# Reviewing a minibinder against the ADRM1 Pru domain

The starting design is a 63-residue minibinder that lays helices 2 and 4 across the strands and loops of its target, the Pru domain of the human proteasomal ubiquitin receptor ADRM1. All structures and outcomes here are computed, with effects on binding inferred from modelled complexes rather than measured.

Target: ASNKYLVEFRAGKMSLKGTTVTPDKRKGLVYIQQTDDSLIHFCWKDRTSGNVEDDLIIFPDDCEFKRVPQCPSGRVYVLKFKAGSKRLFFWMQEPKTDQDEEHCRKVNEYLNNP

Starting binder: QTFLEKAEEAVKKYFPEDEQEEALRFLISMLYEFFDGEEIENASASTIEAFAGFFKQYYNLNQ

In silico complex, binder last:
């Protein structure tokens, strides 16, 4: 059906409210979904509860998803919006690291070339 | 107080001495990604400390 995820991977998110980091150890899922109106959604949900907490409509050239340099183990990524100051940080939670770069590539592909 | 001095103070607060150099490099990298470069010099100490706290959490979870 129309609810299949175009890309998905397990990742936690940074919980920043204003200037305060709130501890967030939850098991999360990043996914991209195209809805029936053809809009592309970048989403994060809590894998334990199933609650979708982030659901962002993304248009081509809105943002870039990239690995943060100098990261110990290399597993922190940022969704960076080009026309503003919005930045969302994630860390990969997949058991193996060997697909992290491919997941990142697919995120950029689907967000910018749907 | 410069951006670098604020970052160093934040790292000293959260990390033992033998981890501080690695932590500082990553903290600076996160801050450069969060700010548009030019704005990083205007980052408040409290904002920089928040990112150091996030990194400490990440570090503990990925050991």
């Amino acid at each position: 059906a129309s609810n299949k995820y175009l890309v998905e991977f397990r990742a936690g998110k940074m919980s920043l409210k204003g200037t305060t980091v709130t501890p967030d150890k939850r098991k999360g899922l990043v996914y991209i979904q195209q809805t029936d109106d053809s809009l592309i959604h970048f989403c994060w949900k809590d894998r334990t509860s199933g609650n979708v907490e982030d659901d962002l409509i993304i248009f081509p050239d809105d943002c870039e998803f990239k690995r943060v340099p100098q990261c110990p183990s290399g597993r922190v990524y940022v969704l960076k919006f080009k026309a503003g100051s919005k930045r969302l940080f994630f860390w990969m939670q997949e058991p193996k690291t060997d697909q992290d770069e491919e997941h990142c590539r697919k995120v950029n592909e689907y967000l910018n070339n749907p | 107080q410069t951006f670098l001095e604020k970052a160093e103070e934040a790292v000293k607060k959260y990390f033992p001495e033998d981890e501080q150099e690695e932590a500082l490099r990553f903290l600076i990298s996160m801050l450069y990604e969060f700010f548009d470069g030019e704005e990083i010099e205007n980052a408040s100490a409290s904002t920089i400390e928040a990112f150091a706290g996030f990194f400490k959490q990440y570090y503990n979870l990925n050991q």

On binder helix 2, F26 rests against the target's V68–P72 loop, while M30 and F34 cover target F89. Binder E33 pairs with target K66 and K80, and binder D36 with target R87. From helix 4, F51, F54 and Y58 spread over the surface around target M14 and W91. Mutations always refer to the binder.

## Step 1: S29→A, F51→W, F55→Y

This combination ranks worse than the starting design. Alanine cannot keep the serine's hydrogen bond to the target P69 backbone, and both aromatic side chains grow. The binder's placement becomes uncertain, so no new contacts explain the decline.

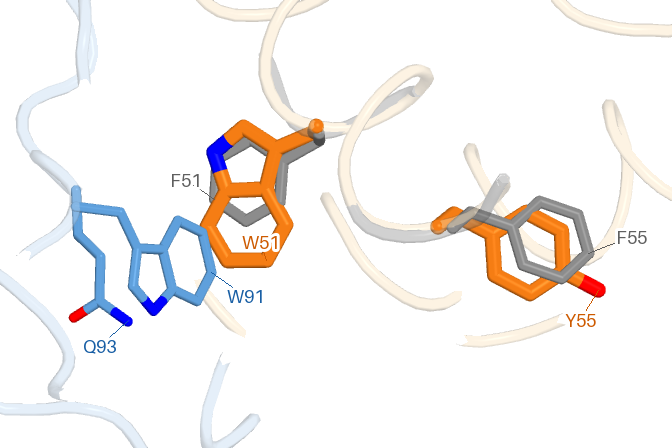
F51→W and F55→Y near target W91 and Q93, with the old binder overlaid on the new pose (old side chains gray, new ones orange, target residues blue). Only one of the repeated predictions is pictured each time, with dashes for its possible hydrogen bonds; some don't hold up in repeat predictions, and the text doesn't count them.

## Step 2: E33→Y, F54→Q, L61→E

These mutations are predicted to be tolerated, but bring no gain and are set aside. The binder sits differently: Y33 meets target K27, Q54 hydrogen-bonds to target S73, and E61 pairs with target K17. The tie therefore says little about how these residues would suit the original arrangement.

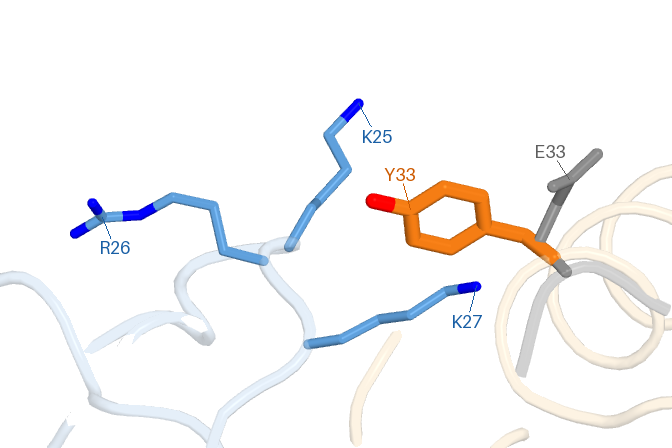
E33→Y with target K25, R26 and K27, the old binder overlaid on the new pose.

## Step 3: A50→Y, F51→V, N62→K

The variant is predicted to bind worse and cannot be placed reliably. Tyrosine may crowd target V21, where alanine fits, and valine may fall short of target M14 and F89. Neither effect is isolated from the added charge at binder position 62.

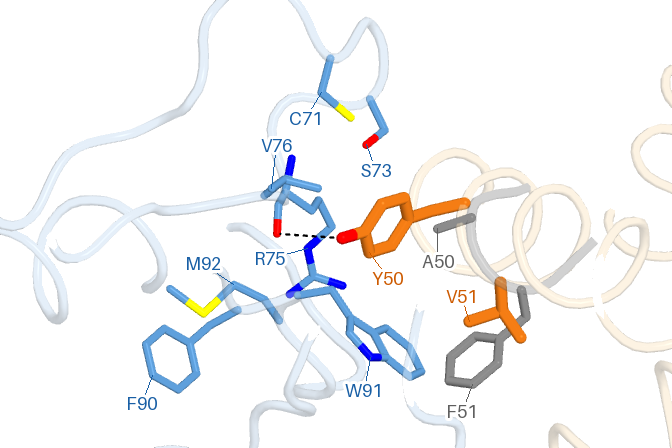
A50→Y and F51→V near target C71, V76 and W91, the old binder overlaid on the new pose.

## Step 4: F34→Y, D36→W, L61→E

Together these are expected to reduce affinity. They remove the acid that pairs with target R87 and put a charge where leucine lies against target W91. Either could be costly, though the modelled complex is too uncertain to tell.

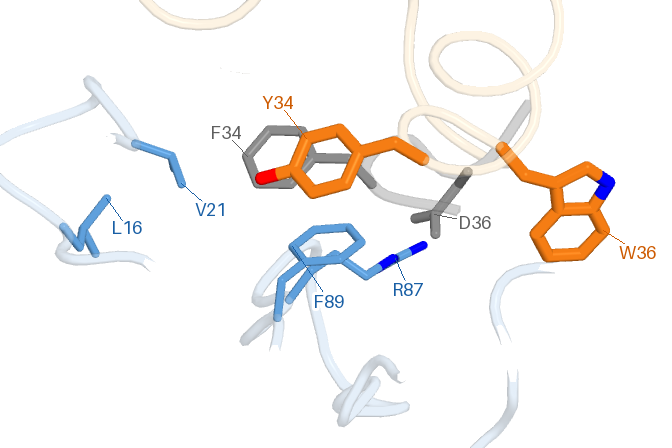
F34→Y and D36→W with target L16, V21, R87 and F89.

## Step 5: S29→A, F34→Q, F51→W

This set is predicted to be damaging, and no dependable binding mode emerges. Polar glutamine is plausibly a poor substitute for a ring lying against target L16 and F89, but the other mutations may contribute.

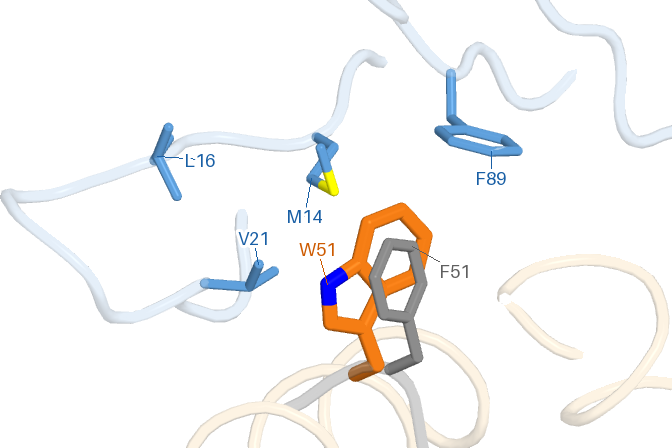
F51→W among target M14, L16, V21 and F89.

## Step 6: E22→L, F26→S, Y58→F

The result ranks worse. It gives up the ring against the target's V68–P72 loop and the hydroxyl available to bond with target P72 and S73. Weaker anchoring there is a possible cause, although the new orientation is doubtful.

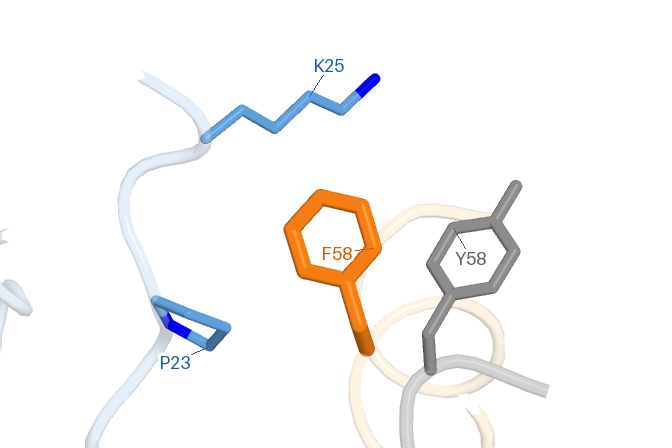
Y58→F near target P23 and K25, the old binder overlaid on the new pose.

## Step 7: S29→A, F55→Y

Predicted binding is about unchanged, and the starting design remains the best design so far. Binder A29 touches target P69 without the former hydrogen bond, while binder Y55 only grazes target P72. Comparison with step 1 implicates F51→W in that decline, at least in that sequence.

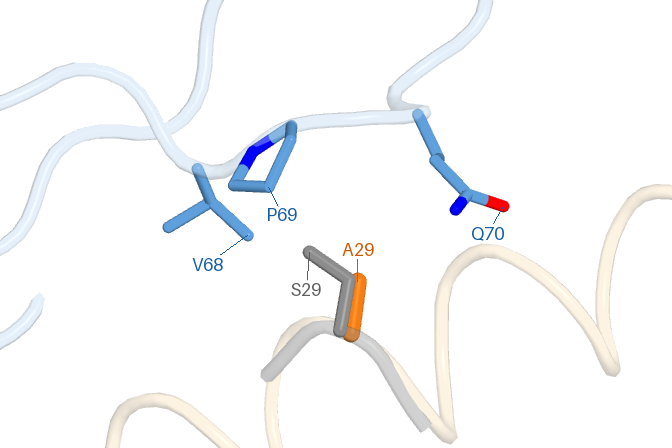
S29→A beside target V68, P69 and Q70.

## Step 8: A50→S, F54→A, Y58→I

These mutations are expected to enhance affinity and are carried forward. Binder S50 adds a hydrogen bond to the target V21 backbone. Binder A54 stays against target V21 but leaves M14 and W91, both now met by binder I58, which lacks the tyrosine's hydrogen bonds. Binder T47 also gains a bond to target T19. Smaller side chains may let helix 4 seat better, though no single mutation can take the credit.

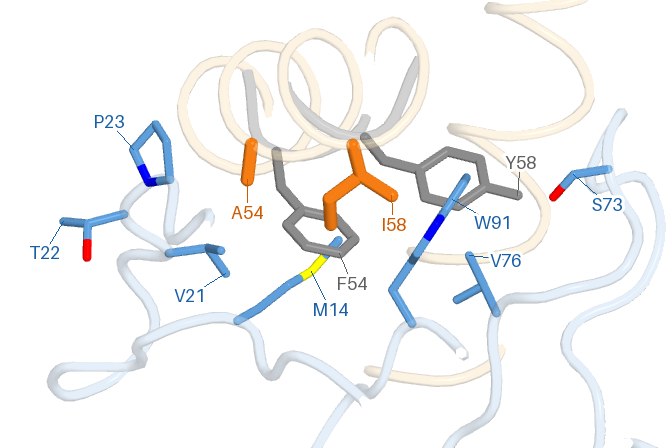
Y58→I and F54→A with target M14, V21, P23 and W91.

## Step 9: F51→W, N62→Q

The pair is predicted to bind far better, giving a new best design so far. Binder W51 keeps phenylalanine's contacts with target V21 and F89, reaches target M14 and L16, and hydrogen-bonds to the target T19 backbone. Where asparagine hardly reaches the surface, the longer Q62 bonds to the backbones of target R75 and M92.

Tryptophan also appears in the unfavorable steps 1 and 5, so the trimmed helix 4 may be what accommodates it now.

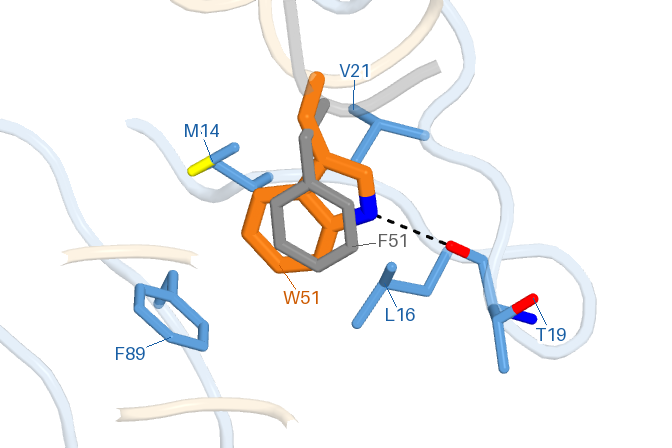
F51→W with target M14, L16, T19, V21 and F89.

## Step 10: F26→A, F55→Y, Q57→E

This combination is predicted to be advantageous and is kept. Binder F55 has no lasting target contact, whereas Y55 lies against target C71, G74 and V76 and bonds to the G74 backbone. Binder E22 gains a bond to target S73, and binder position 57 shifts from target K25 to P23. Since the same tyrosine brings no gain in step 7, it may need room opened at binder position 26 or 58.

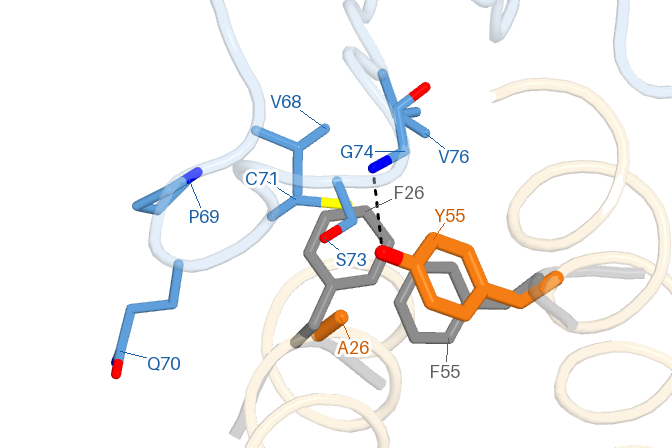
F26→A and F55→Y beside target V68, C71, G74 and V76.

## Step 11: F34→Y, A54→L, Y55→W

The variant ranks far worse than the best design so far. Binder Y34 gains a hydrogen bond to the target G18 backbone and binder L54 reaches target M14, but binder W55 loses the bond to target G74. Binder M30 also leaves target M14 and V76. The added bulk may disturb the fit more than the new contacts help.

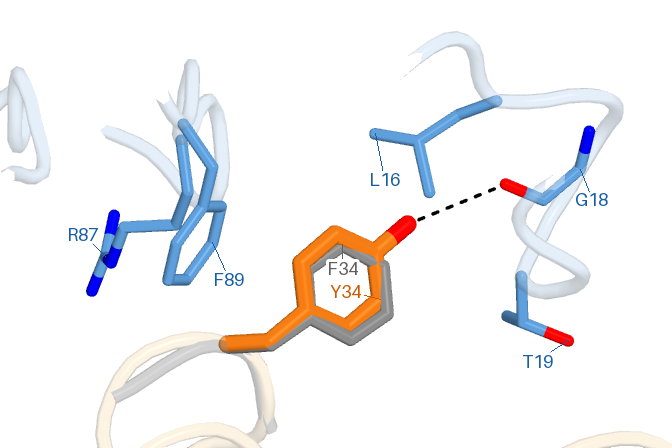
F34→Y with target L16, G18, T19, R87 and F89.

## Step 12: E33→M, T47→S

Affinity is expected to fall. Binder S47 still hydrogen-bonds to target T19. Binder M33 retains much of glutamate's packing but cannot form its salt bridges with target K66 and K80, making the lost charge the likelier cause.

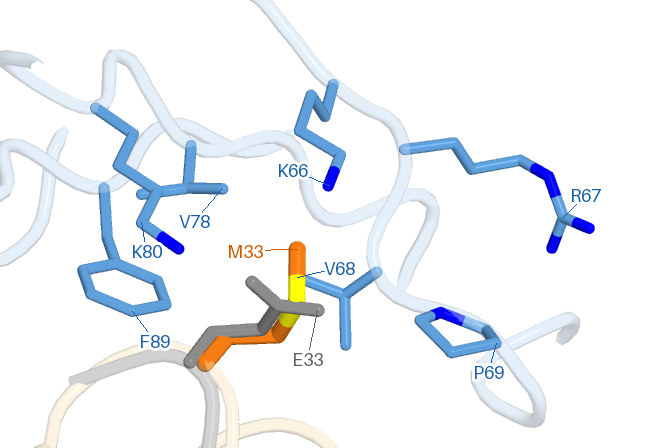
E33→M among target K66, V68, K80 and F89.

## Step 13: I28→L, W51→F

Both mutations together are predicted to be tolerated, leaving the best design so far in place. Binder position 28 has no persistent target contact either way. Binder F51 holds target V21 and F89 but loses tryptophan's other contacts. These therefore seem dispensable here, suggesting that N62→Q matters in step 9.

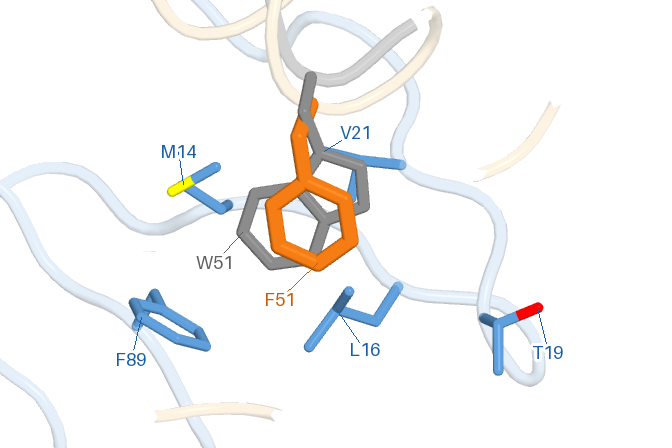
W51→F with target M14, L16, T19, V21 and F89.

## Step 14: E22→V, Y55→H, L61→F

This design is predicted to bind worse. Binder V22 loses the hydrogen bonds to target S73, and binder H55 merely brushes the loop that tyrosine grips. Binder F61 stays on target W91, trading target K25 for Q93. A looser hold around target G74 is a reasonable explanation.

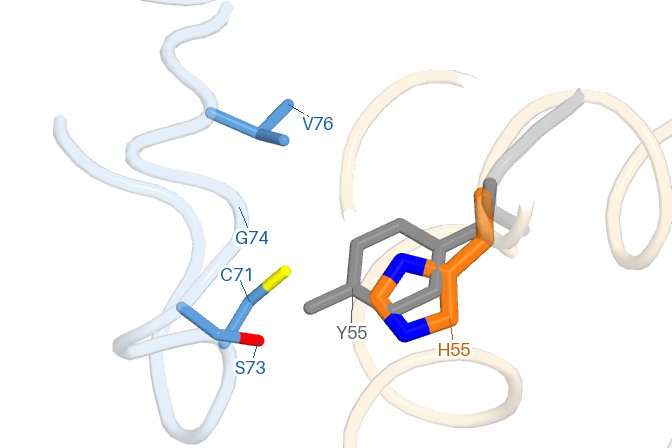
Y55→H beside target C71, S73, G74 and V76.

## Step 15: F34→L, Y55→G, E57→Y

The set is predicted to be severely damaging. Glycine removes the side chain engaging target G74 and can destabilize a helix, while leucine offers less surface to target L16 and F89. With no trustworthy placement of the binder, these remain inferences.

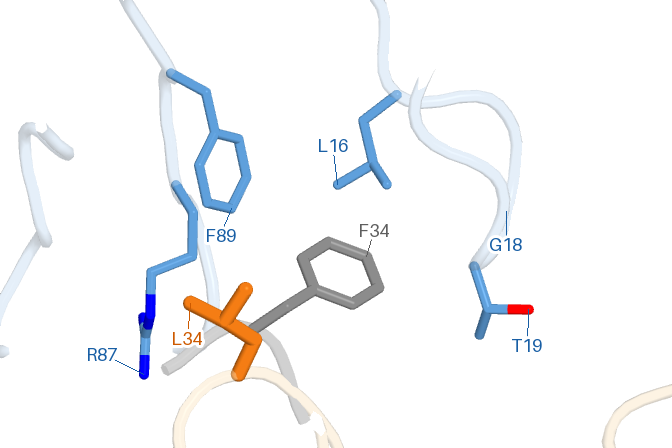
F34→L with target L16, T19, R87 and F89.

## Step 16: E22→H, D36→S, L61→I

These mutations are expected to reduce affinity sharply. Binder I61 preserves contact with target K25 and W91, so suspicion falls on the replaced acids, whose bonds to target S73 and R87 disappear. Binder T47 and Y55 also lose their hydrogen bonds to target T19 and G74, suggesting a wider disturbance.

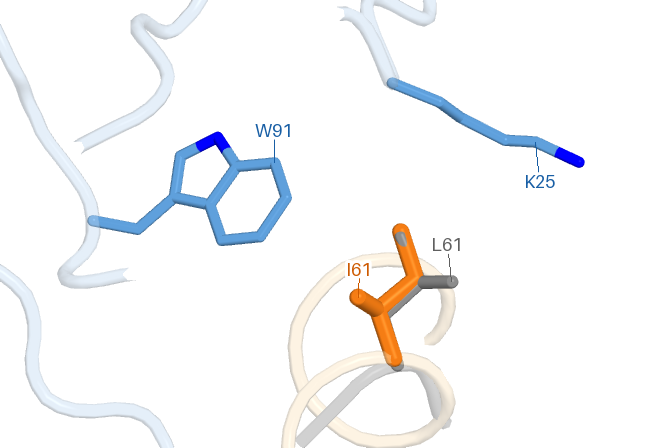
L61→I against target K25 and W91.

## The final design

The overall best comes from step 10: QTFLEKAEEAVKKYFPEDEQEEALRALISMLYEFFDGEEIENASASTIESWAGAYKEIYNLQQ

It carries F26→A, A50→S, F51→W, F54→A, F55→Y, Q57→E, Y58→I and N62→Q. It is predicted to bind far better than the start, with a confidently modelled interface.

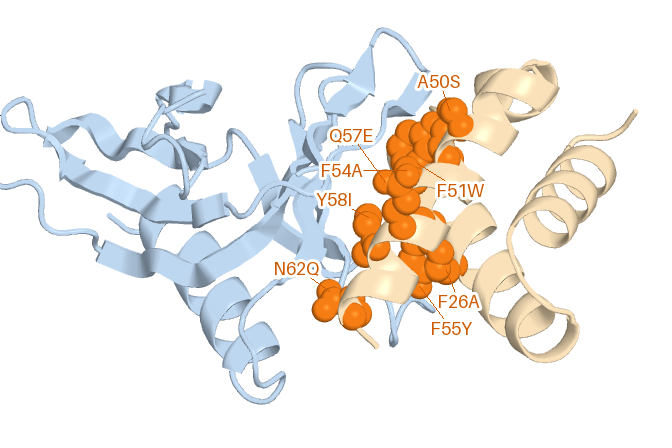
The final complex, with the target pale blue, the binder pale orange and the mutated side chains as orange spheres.

## What this target wants

The predictions favor a hydrophobic center bordered by polar anchors, although grouped mutations leave individual contributions uncertain. In the center, they favor binder F34 against target L16 and F89, tryptophan or phenylalanine at binder position 51 against target V21 and F89, and binder M30 and I58 over target M14. Compact side chains at binder positions 26, 50 and 54 appear to help this arrangement fit.

Around it, they favor acids at binder positions 33 and 36, facing target K66, K80 and R87. Hydrogen bonds run from binder E22 to target S73, from binder Y55 to target G74, and from binder Q62 to target G74, R75 and M92. Binder T47 and S50 offer small hydroxyl side chains to target T19 and V21.

The predictions argue against removing those acids, replacing binder Y55 once it engages the loop, or enlarging several interface residues at once without making room for them.